# Reading a nanobody interface on a Methanobrevibacter metal-binding protein

A tryptophan on a helix near the N terminus is the landmark of this site, which extends across neighbouring strands and loops. The target is a metal-binding protein from Methanobrevibacter, and the binder is a nanobody. All structures and effects on binding here are a computer model's judgements, not measurements.

Target sequence: MDNIDKVWDKLLKITNNLENMEAKIINIGTVETGMWTLLKCKYGCSNYGKSLGCPPYTPTADEMEKVLRCYDVGILLRTKDDMGTINKVVVDLEYFALDIEFFKAFALGAGRCKICERCNLSQCIHPKLHRPSMEACGIDVQTTAKNNGYNQMIGVENGEKFYYDYGLLLID

Starting nanobody: QVQLVESGGGLVQVGGSLRLSCVVSGSSFRLGFIGWYRQAPGKRREMVADISGSGDTNYAGSVKGRFTISRDNAKKTSYLQMNNVKPEDTGVYYCRLNYSDFYWGQGTQVTVSS

Computed backbone of the complex, before any changes:
Amino acid sequence: MDNIDKVWDKLLKITNNLENMEAKIINIGTVETGMWTLLKCKYGCSNYGKSLGCPPYTPTADEMEKVLRCYDVGILLRTKDDMGTINKVVVDLEYFALDIEFFKAFALGAGRCKICERCNLSQCIHPKLHRPSMEACGIDVQTTAKNNGYNQMIGVENGEKFYYDYGLLLID
Amino acid sequence: QVQLVESGGGLVQVGGSLRLSCVVSGSSFRLGFIGWYRQAPGKRREMVADISGSGDTNYAGSVKGRFTISRDNAKKTSYLQMNNVKPEDTGVYYCRLNYSDFYWGQGTQVTVSS
């Protein structure tokens, strides 16, 4: 069994009771970056400059593009309006991938870090748990999702609109 | 262990219609995309359509407007409705959950006759 397939099997196990979780094995070449994402963080988010998981402490879009060129395959995850579940699943999956010798595996989550009340900007005191979001690293999440067949940014359930939250495991 | 079983193939006249079914057994059906692929003799296998757990659909340009993919999550089944079929639609049709790990089954033959 291919080791990528083992990562997928692990994902199946840890999401067995998560009815809203969806995922796809993707070519990392489909992941798009855009410097415009900085504008949304800098002027649209109250956490700019206040967390190591937010700009300016995270990679820029240009830096992230260089990082992405080190990878060929990953898993794109999404769920209905649940950043916490995305973040837990993608981090758990990173540790599993590392255990089976994907030594470059790295998780990108959704939303801002909420581990500490105040972030220690000199050095993260939870480096094994904290992961930046895709957006905070300059990834154009909507275009990346569309490139991989997720055509709808907004879903509807019981007449109510919701946004999908996305995570990405960079594998190899 | 996950298994996929295709059915509903056969002989169909140009301009006609045919409905393929793919029944999935095993673990979660909703997690990944389910897709239909086809292979004509001597050619590479090509994607025809796929659908996400929440219903996002994608089609190859050659079948867009003529084929419709759907899924029934309660029955763990995907359907490919083929309308206005053309000779170039002839081939073996396979269904698949995600790109890795699922062995390609026997498929179901579709033959379009003039």

Numbering runs sequentially along each chain, without an antibody scheme. Every mutation is in the binder, and each variant is built on and compared with the current lead, initially the starting nanobody.

## The CDR1 contacts

Binder Leu31 nestles among target Trp8, Leu11, Leu12, Met21, Glu22 and Ala23, while binder Phe33 rests on target Lys24, Gly149 and Tyr150. Does L31F+F33M make a better binder?

Prediction: No, a far poorer one. The model finds no reliable placement for it. Either side chain may fit its patch badly, but the pair cannot tell us which.

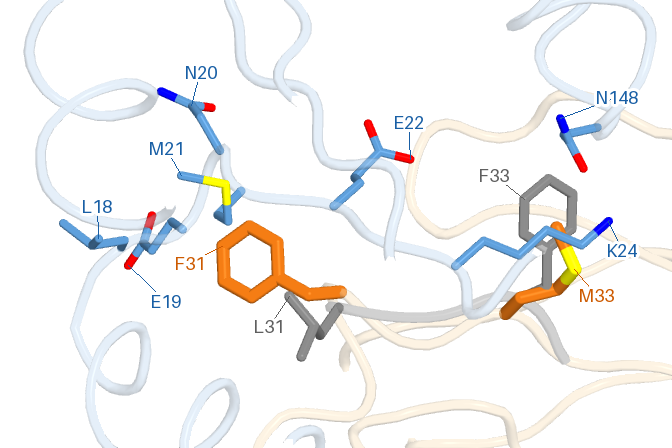
L31F+F33M laid onto the lead's pose near target Met21, Glu22 and Lys24, with old side chains gray, new ones orange and target residues blue. The close-ups each come from a single predicted structure, whose polar contacts are dashed; the text goes by what most predictions agree on, which may be fewer bonds.

Binder Arg30 grazes target Glu19, Met21 and Glu22, and binder Gly32 brushes target Trp8 and Ala23. What is the net effect of R30A+G32L?

Prediction: A net loss in binding. The pose becomes uncertain, perhaps because leucine needs more room than position 32 offers.

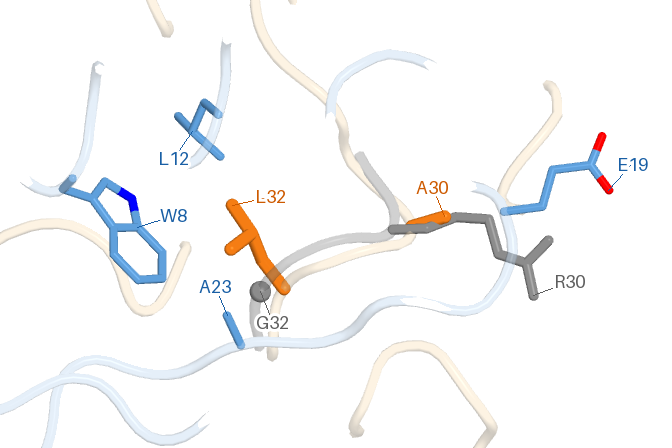
R30A+G32L with target Trp8, Leu12, Glu19 and Ala23.

## The CDR2 contacts

Binder Ser54 hydrogen-bonds to target Glu22. Binder Asp56, though near that like charge, forms a salt bridge with target Arg78 and hydrogen bonds to the target backbone at Asn151 and Gln152. Does S54Y+D56Y favour or disfavour binding?

Prediction: It strongly disfavours binding. No dependable pose emerges. Two bulky rings probably cannot reproduce a network made by short polar groups.

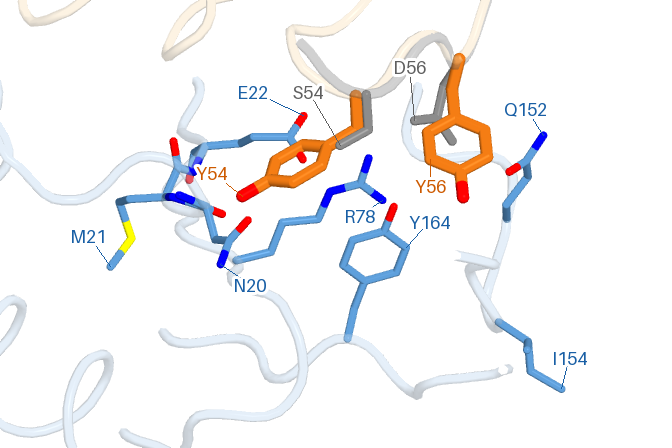
S54Y+D56Y laid onto the lead's pose near target Glu22, Arg78 and Tyr164.

Binder Ser52 and Asp56 both lie against target Tyr150. Is S52K+D56P an improvement on the current lead?

Prediction: No, it binds far more poorly, with no trustworthy pose. Proline cannot keep the salt bridge, and lysine may be repelled by target Arg78.

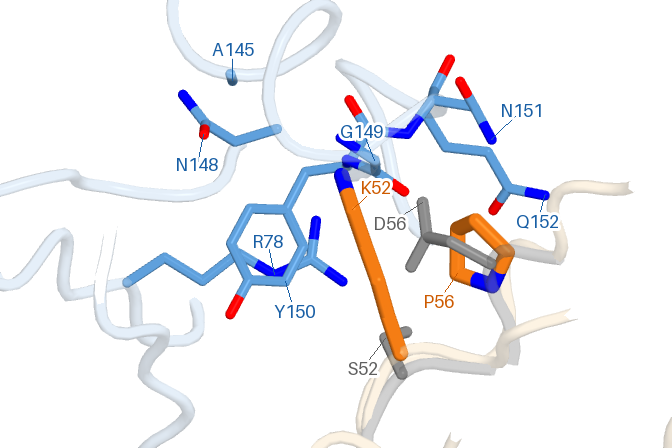
S52K+D56P laid onto the lead's pose near target Arg78, Tyr150 and Asn151.

## Across the three loops

Binder Asn98, in CDR3, leans on target Trp8, while binder Arg30 only skims the target's Glu19 loop. What does R30K+N98W do to binding overall?

Prediction: A net loss. Binder Lys30 hydrogen-bonds to the backbone of target Glu19, and binder Trp98 reaches target Trp8 and Ile25. These added contacts do not explain the decline.

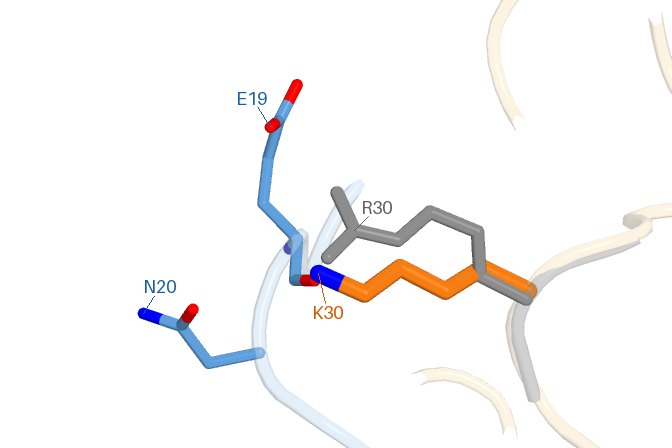
R30K beside target Glu19 and Asn20.

Binder Thr57 hydrogen-bonds through its backbone to target Asn151, and binder Tyr99 has no consistent partner. Does T57D+Y99Q help or hinder binding?

Prediction: It helps, and this variant becomes the current lead. Binder Asp57 keeps the backbone bond and Gln99 makes no lasting contact, so the contacts leave the gain unexplained.

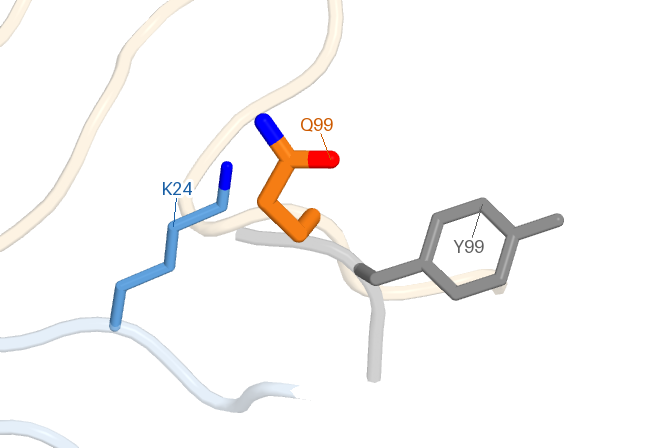
Y99Q near target Lys24.

Binder Leu31 sits in its largely nonpolar patch, and the backbone of binder Gly55 hydrogen-bonds to target Gln152. Is the L31E+G55A variant a better binder?

Prediction: No, a much poorer one. It cannot be placed with confidence. Burying a charge among nonpolar side chains is a likely cost, though the alanine may contribute.

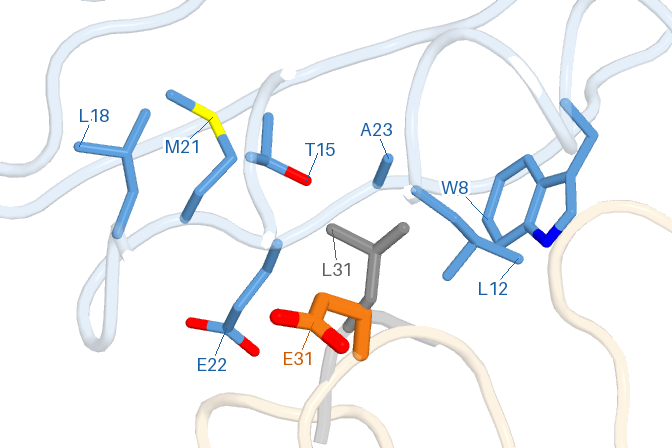
L31E laid onto the lead's pose among target Trp8, Leu12, Met21 and Glu22.

Binder Ser100 lightly touches target Asp5, and binder Phe102 presses against the same residue. What is the net result of S100D+F102D?

Prediction: A large loss in binding, and an unresolved pose. Repulsion between the new carboxylates and the target's acidic helix is a plausible cause.

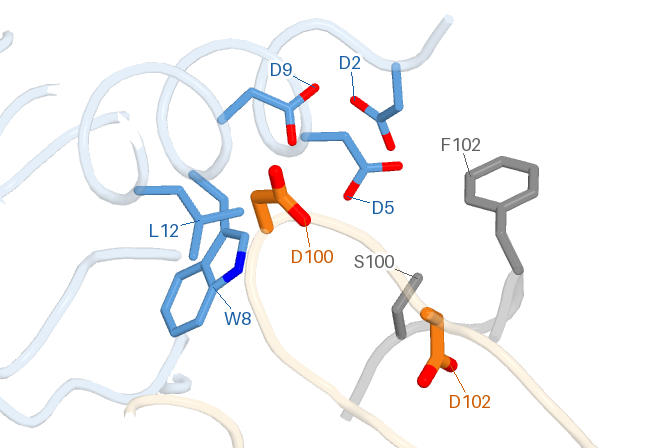
S100D+F102D laid onto the lead's pose near target Asp2, Asp5, Trp8 and Asp9.

Binder Ser28 just reaches target Leu12, while binder Asp101 has no regular contact. Does S28G+D101R favour or disfavour binding?

Prediction: It favours binding, and both mutations join the current lead. Binder Arg101 forms a salt bridge with target Asp5, binder Gly28 still grazes target Leu12, and binder Ser54 now meets target Tyr164. Charge complementarity is the likeliest reason, although the arginine is not tested alone.

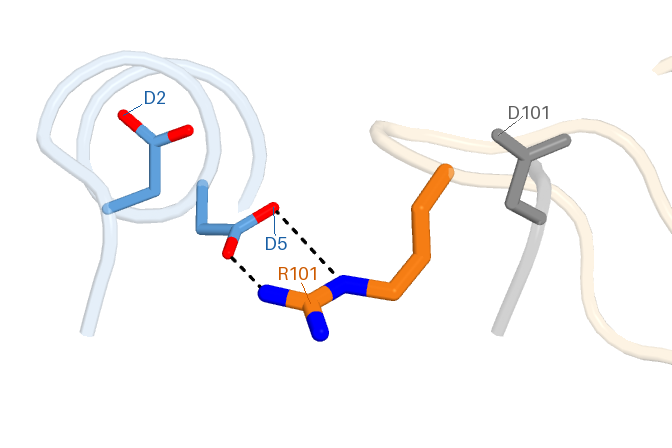
D101R near target Asp2 and Asp5, with the previous binder laid onto the new pose.

Binder Ser27 skims target Leu12. Binder Leu31, besides filling its patch, shares a backbone hydrogen bond with target Ala23. Does S27F+L31W outperform the current lead?

Prediction: No, it binds far worse. Binder Phe27 settles on target Leu12 and Asn16, but binder Trp31 loses target Trp8, Leu11 and Ala23, backbone bond included. Binder Ser52 also loses a hydrogen bond to target Glu22. Tryptophan seems too large to sit where leucine does.

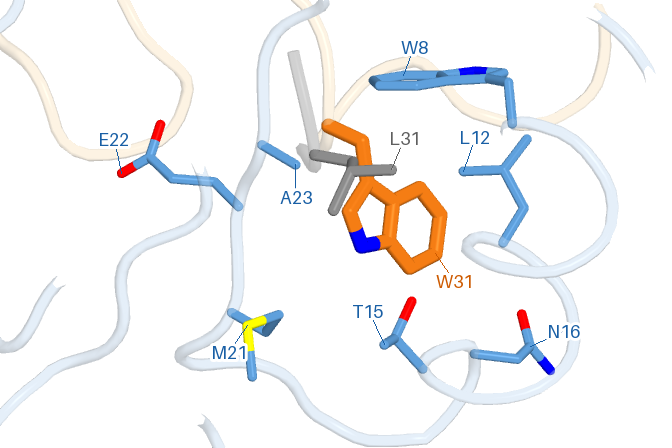
L31W with target Trp8, Leu12, Met21 and Ala23.

In the current lead, binder Ser52 hydrogen-bonds to target Glu22 and Arg78, while binder Ser100 bonds to target Asp5 and rests against target Trp8. What is the net effect of S52F+S100W?

Prediction: A large loss in binding, with no credible pose. Both hydroxyls disappear, and the rings probably crowd spaces suited to serine.

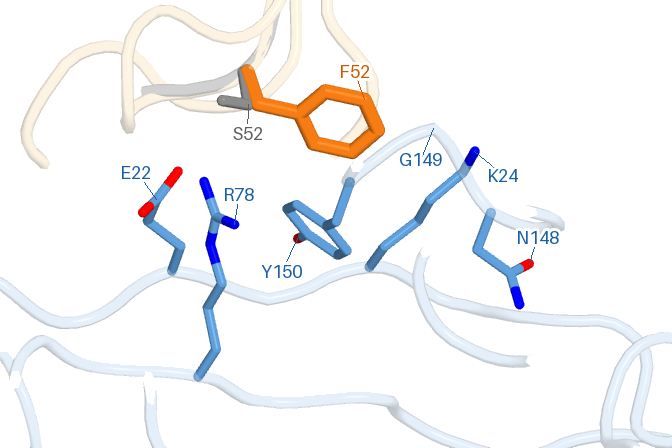
S52F laid onto the lead's pose near target Glu22, Arg78 and Tyr150.

Binder Gly55 now only brushes target Gln152, and binder Gln99 lies on target Trp8. Does G55S+Q99I work for or against binding?

Prediction: Against it. The backbone of binder Ser55 bonds to target Gln152, and binder Ile99 stays on target Trp8. The cost may lie elsewhere: binder Arg101 loses its salt bridge, and binder Ser54 leaves target Tyr164.

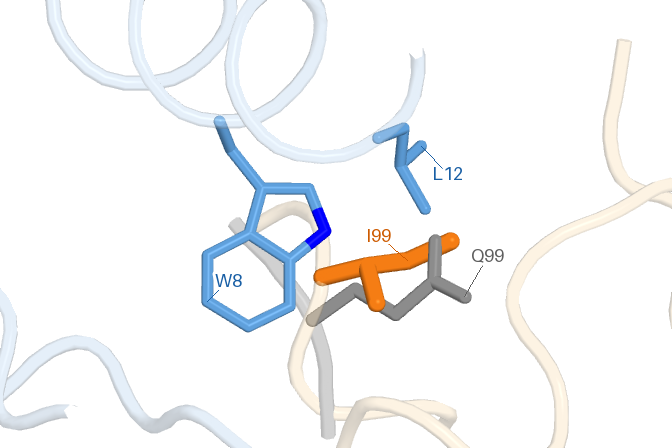
Q99I beside target Trp8 and Leu12.

Binder Gly32 grazes target Ala23, and binder Asn98 now makes only glancing contact with target Trp8 and Lys24. Does G32S+N98D give a better binder?

Prediction: Yes, and it becomes the current lead. Both new residues touch the target only lightly, while binder Arg101 adds packing against target Asp5. The benefit may be indirect, and neither mutation can be credited alone.

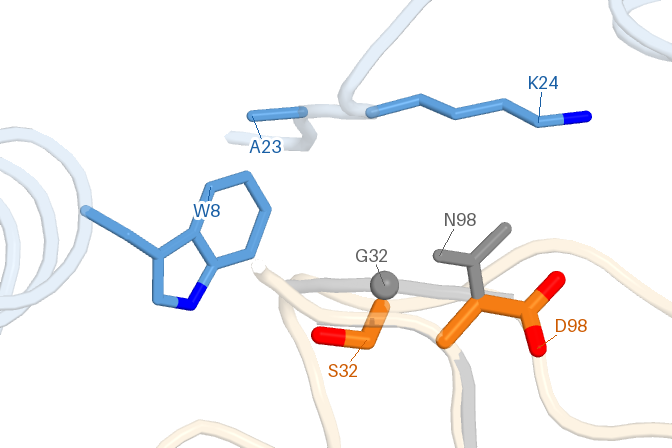
G32S+N98D with target Trp8, Ala23 and Lys24.

## Around target Glu22

The backbone of binder Gly53 hydrogen-bonds to target Glu22, and binder Phe33 still covers target Lys24, Gly149 and Tyr150. What is the overall effect of F33Y+G53A?

Prediction: A large loss in binding. Binder Tyr33 keeps the same partners, binder Ala53 adds packing against target Glu22, and binder Ser54 gains hydrogen bonds to target Arg78 and Tyr164. Yet binder Leu31 loses target Met21, and binder Ser52 loses its bond to target Glu22. Even small additions may shift how the loops sit.

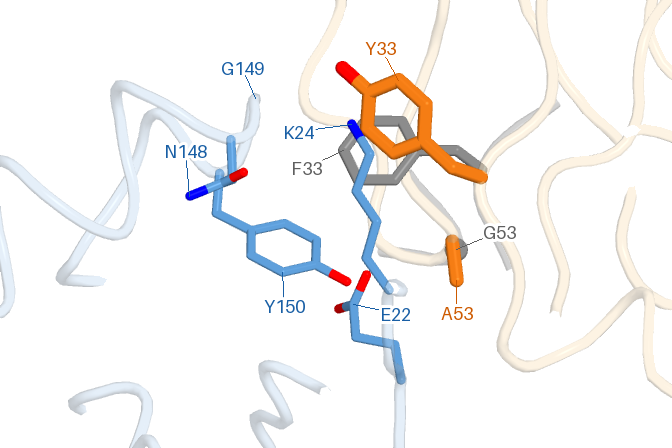
F33Y+G53A with target Glu22, Lys24, Gly149 and Tyr150.

Binder Gly53 holds target Glu22 through its backbone, while binder Arg101 pairs with target Asp5. Does G53R+R101S favour or disfavour binding?

Prediction: It strongly disfavours binding. Binder Arg53 presses on target Glu22 and bonds to the backbone of target Glu19, while binder Arg30 switches to the target's helix. Binder Leu31 loses packing against target Glu22 and Ala23, and binder Ser101 offers target Asp5 only a hydrogen bond. Crowding and the missing salt bridge may both matter.

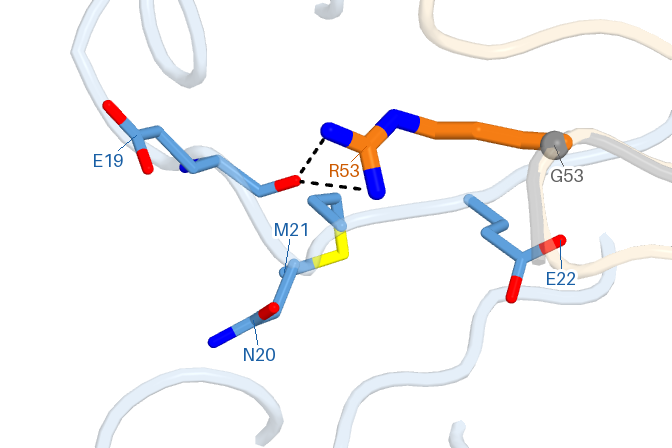
G53R beside target Glu19, Asn20, Met21 and Glu22.

In the current lead, binder Arg30 hydrogen-bonds to the backbone of target Glu19, near where binder Gly53 meets target Glu22. Is R30Y+G53S the better binder?

Prediction: No, it is far poorer. Binder Tyr30 only skims target Met21 and Glu22, while binder Ser53 keeps the backbone bond and presses on target Glu22. Binder Leu31 loses packing against target Trp8 and Ala23, and binder Ser52 loses its bond to target Glu22. Again, a side chain at position 53 may unsettle its neighbours.

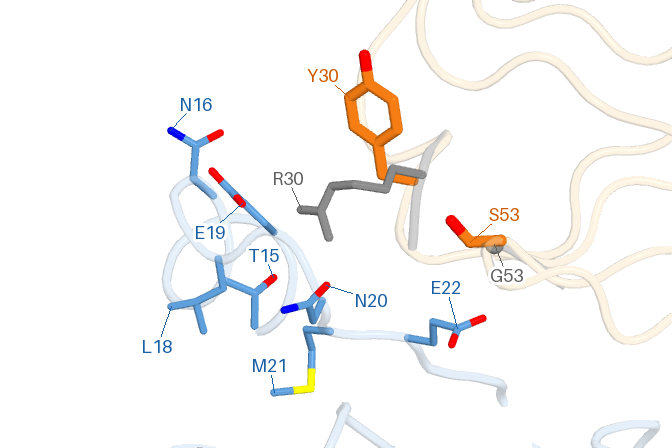
R30Y+G53S with target Glu19, Met21 and Glu22.

## The whole interface

The best design carries S28G+G32S+T57D+N98D+Y99Q+D101R. It is predicted to bind far better than the starting nanobody, and its interface is modelled with confidence.

Final sequence: QVQLVESGGGLVQVGGSLRLSCVVSGSGFRLSFIGWYRQAPGKRREMVADISGSGDDNYAGSVKGRFTISRDNAKKTSYLQMNNVKPEDTGVYYCRLDQSRFYWGQGTQVTVSS

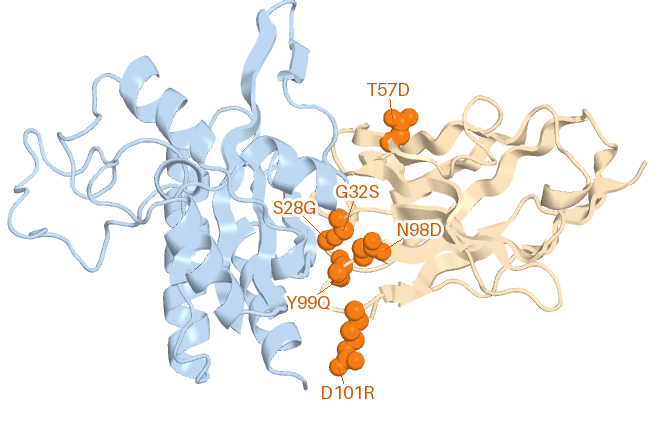
The final complex, with the target pale blue, the binder pale orange and side chains that differ from the start as orange spheres.

What does this target want? Every variant pairs two mutations, so preferences at single positions are inferences.

In CDR1, the predictions favour binder Leu31 against target Trp8, Leu12 and Met21, with its backbone bonded to target Ala23. Variants with an aromatic or acidic residue there fare much worse. They also favour keeping binder Phe33 over target Lys24 and Tyr150.

In CDR2, they favour short polar side chains: binder Ser52, Ser54 and Asp56 around target Glu22 and Arg78, with glycine at 53 and 55. Binder Asn58, never varied, extends this network to target Gly149 and Asn151.

In CDR3, they favour a small hydroxyl at binder position 100 and a positive charge at 101, both facing target Asp5, with binder Gln99 against target Trp8.

The predictions argue against bulk in CDR2, any side chain at binder position 53, and paired acids at 100 and 102, although aspartate is accepted at 57 and 98. They also disfavour new contacts that come at the expense of the leucine's packing or the existing polar network.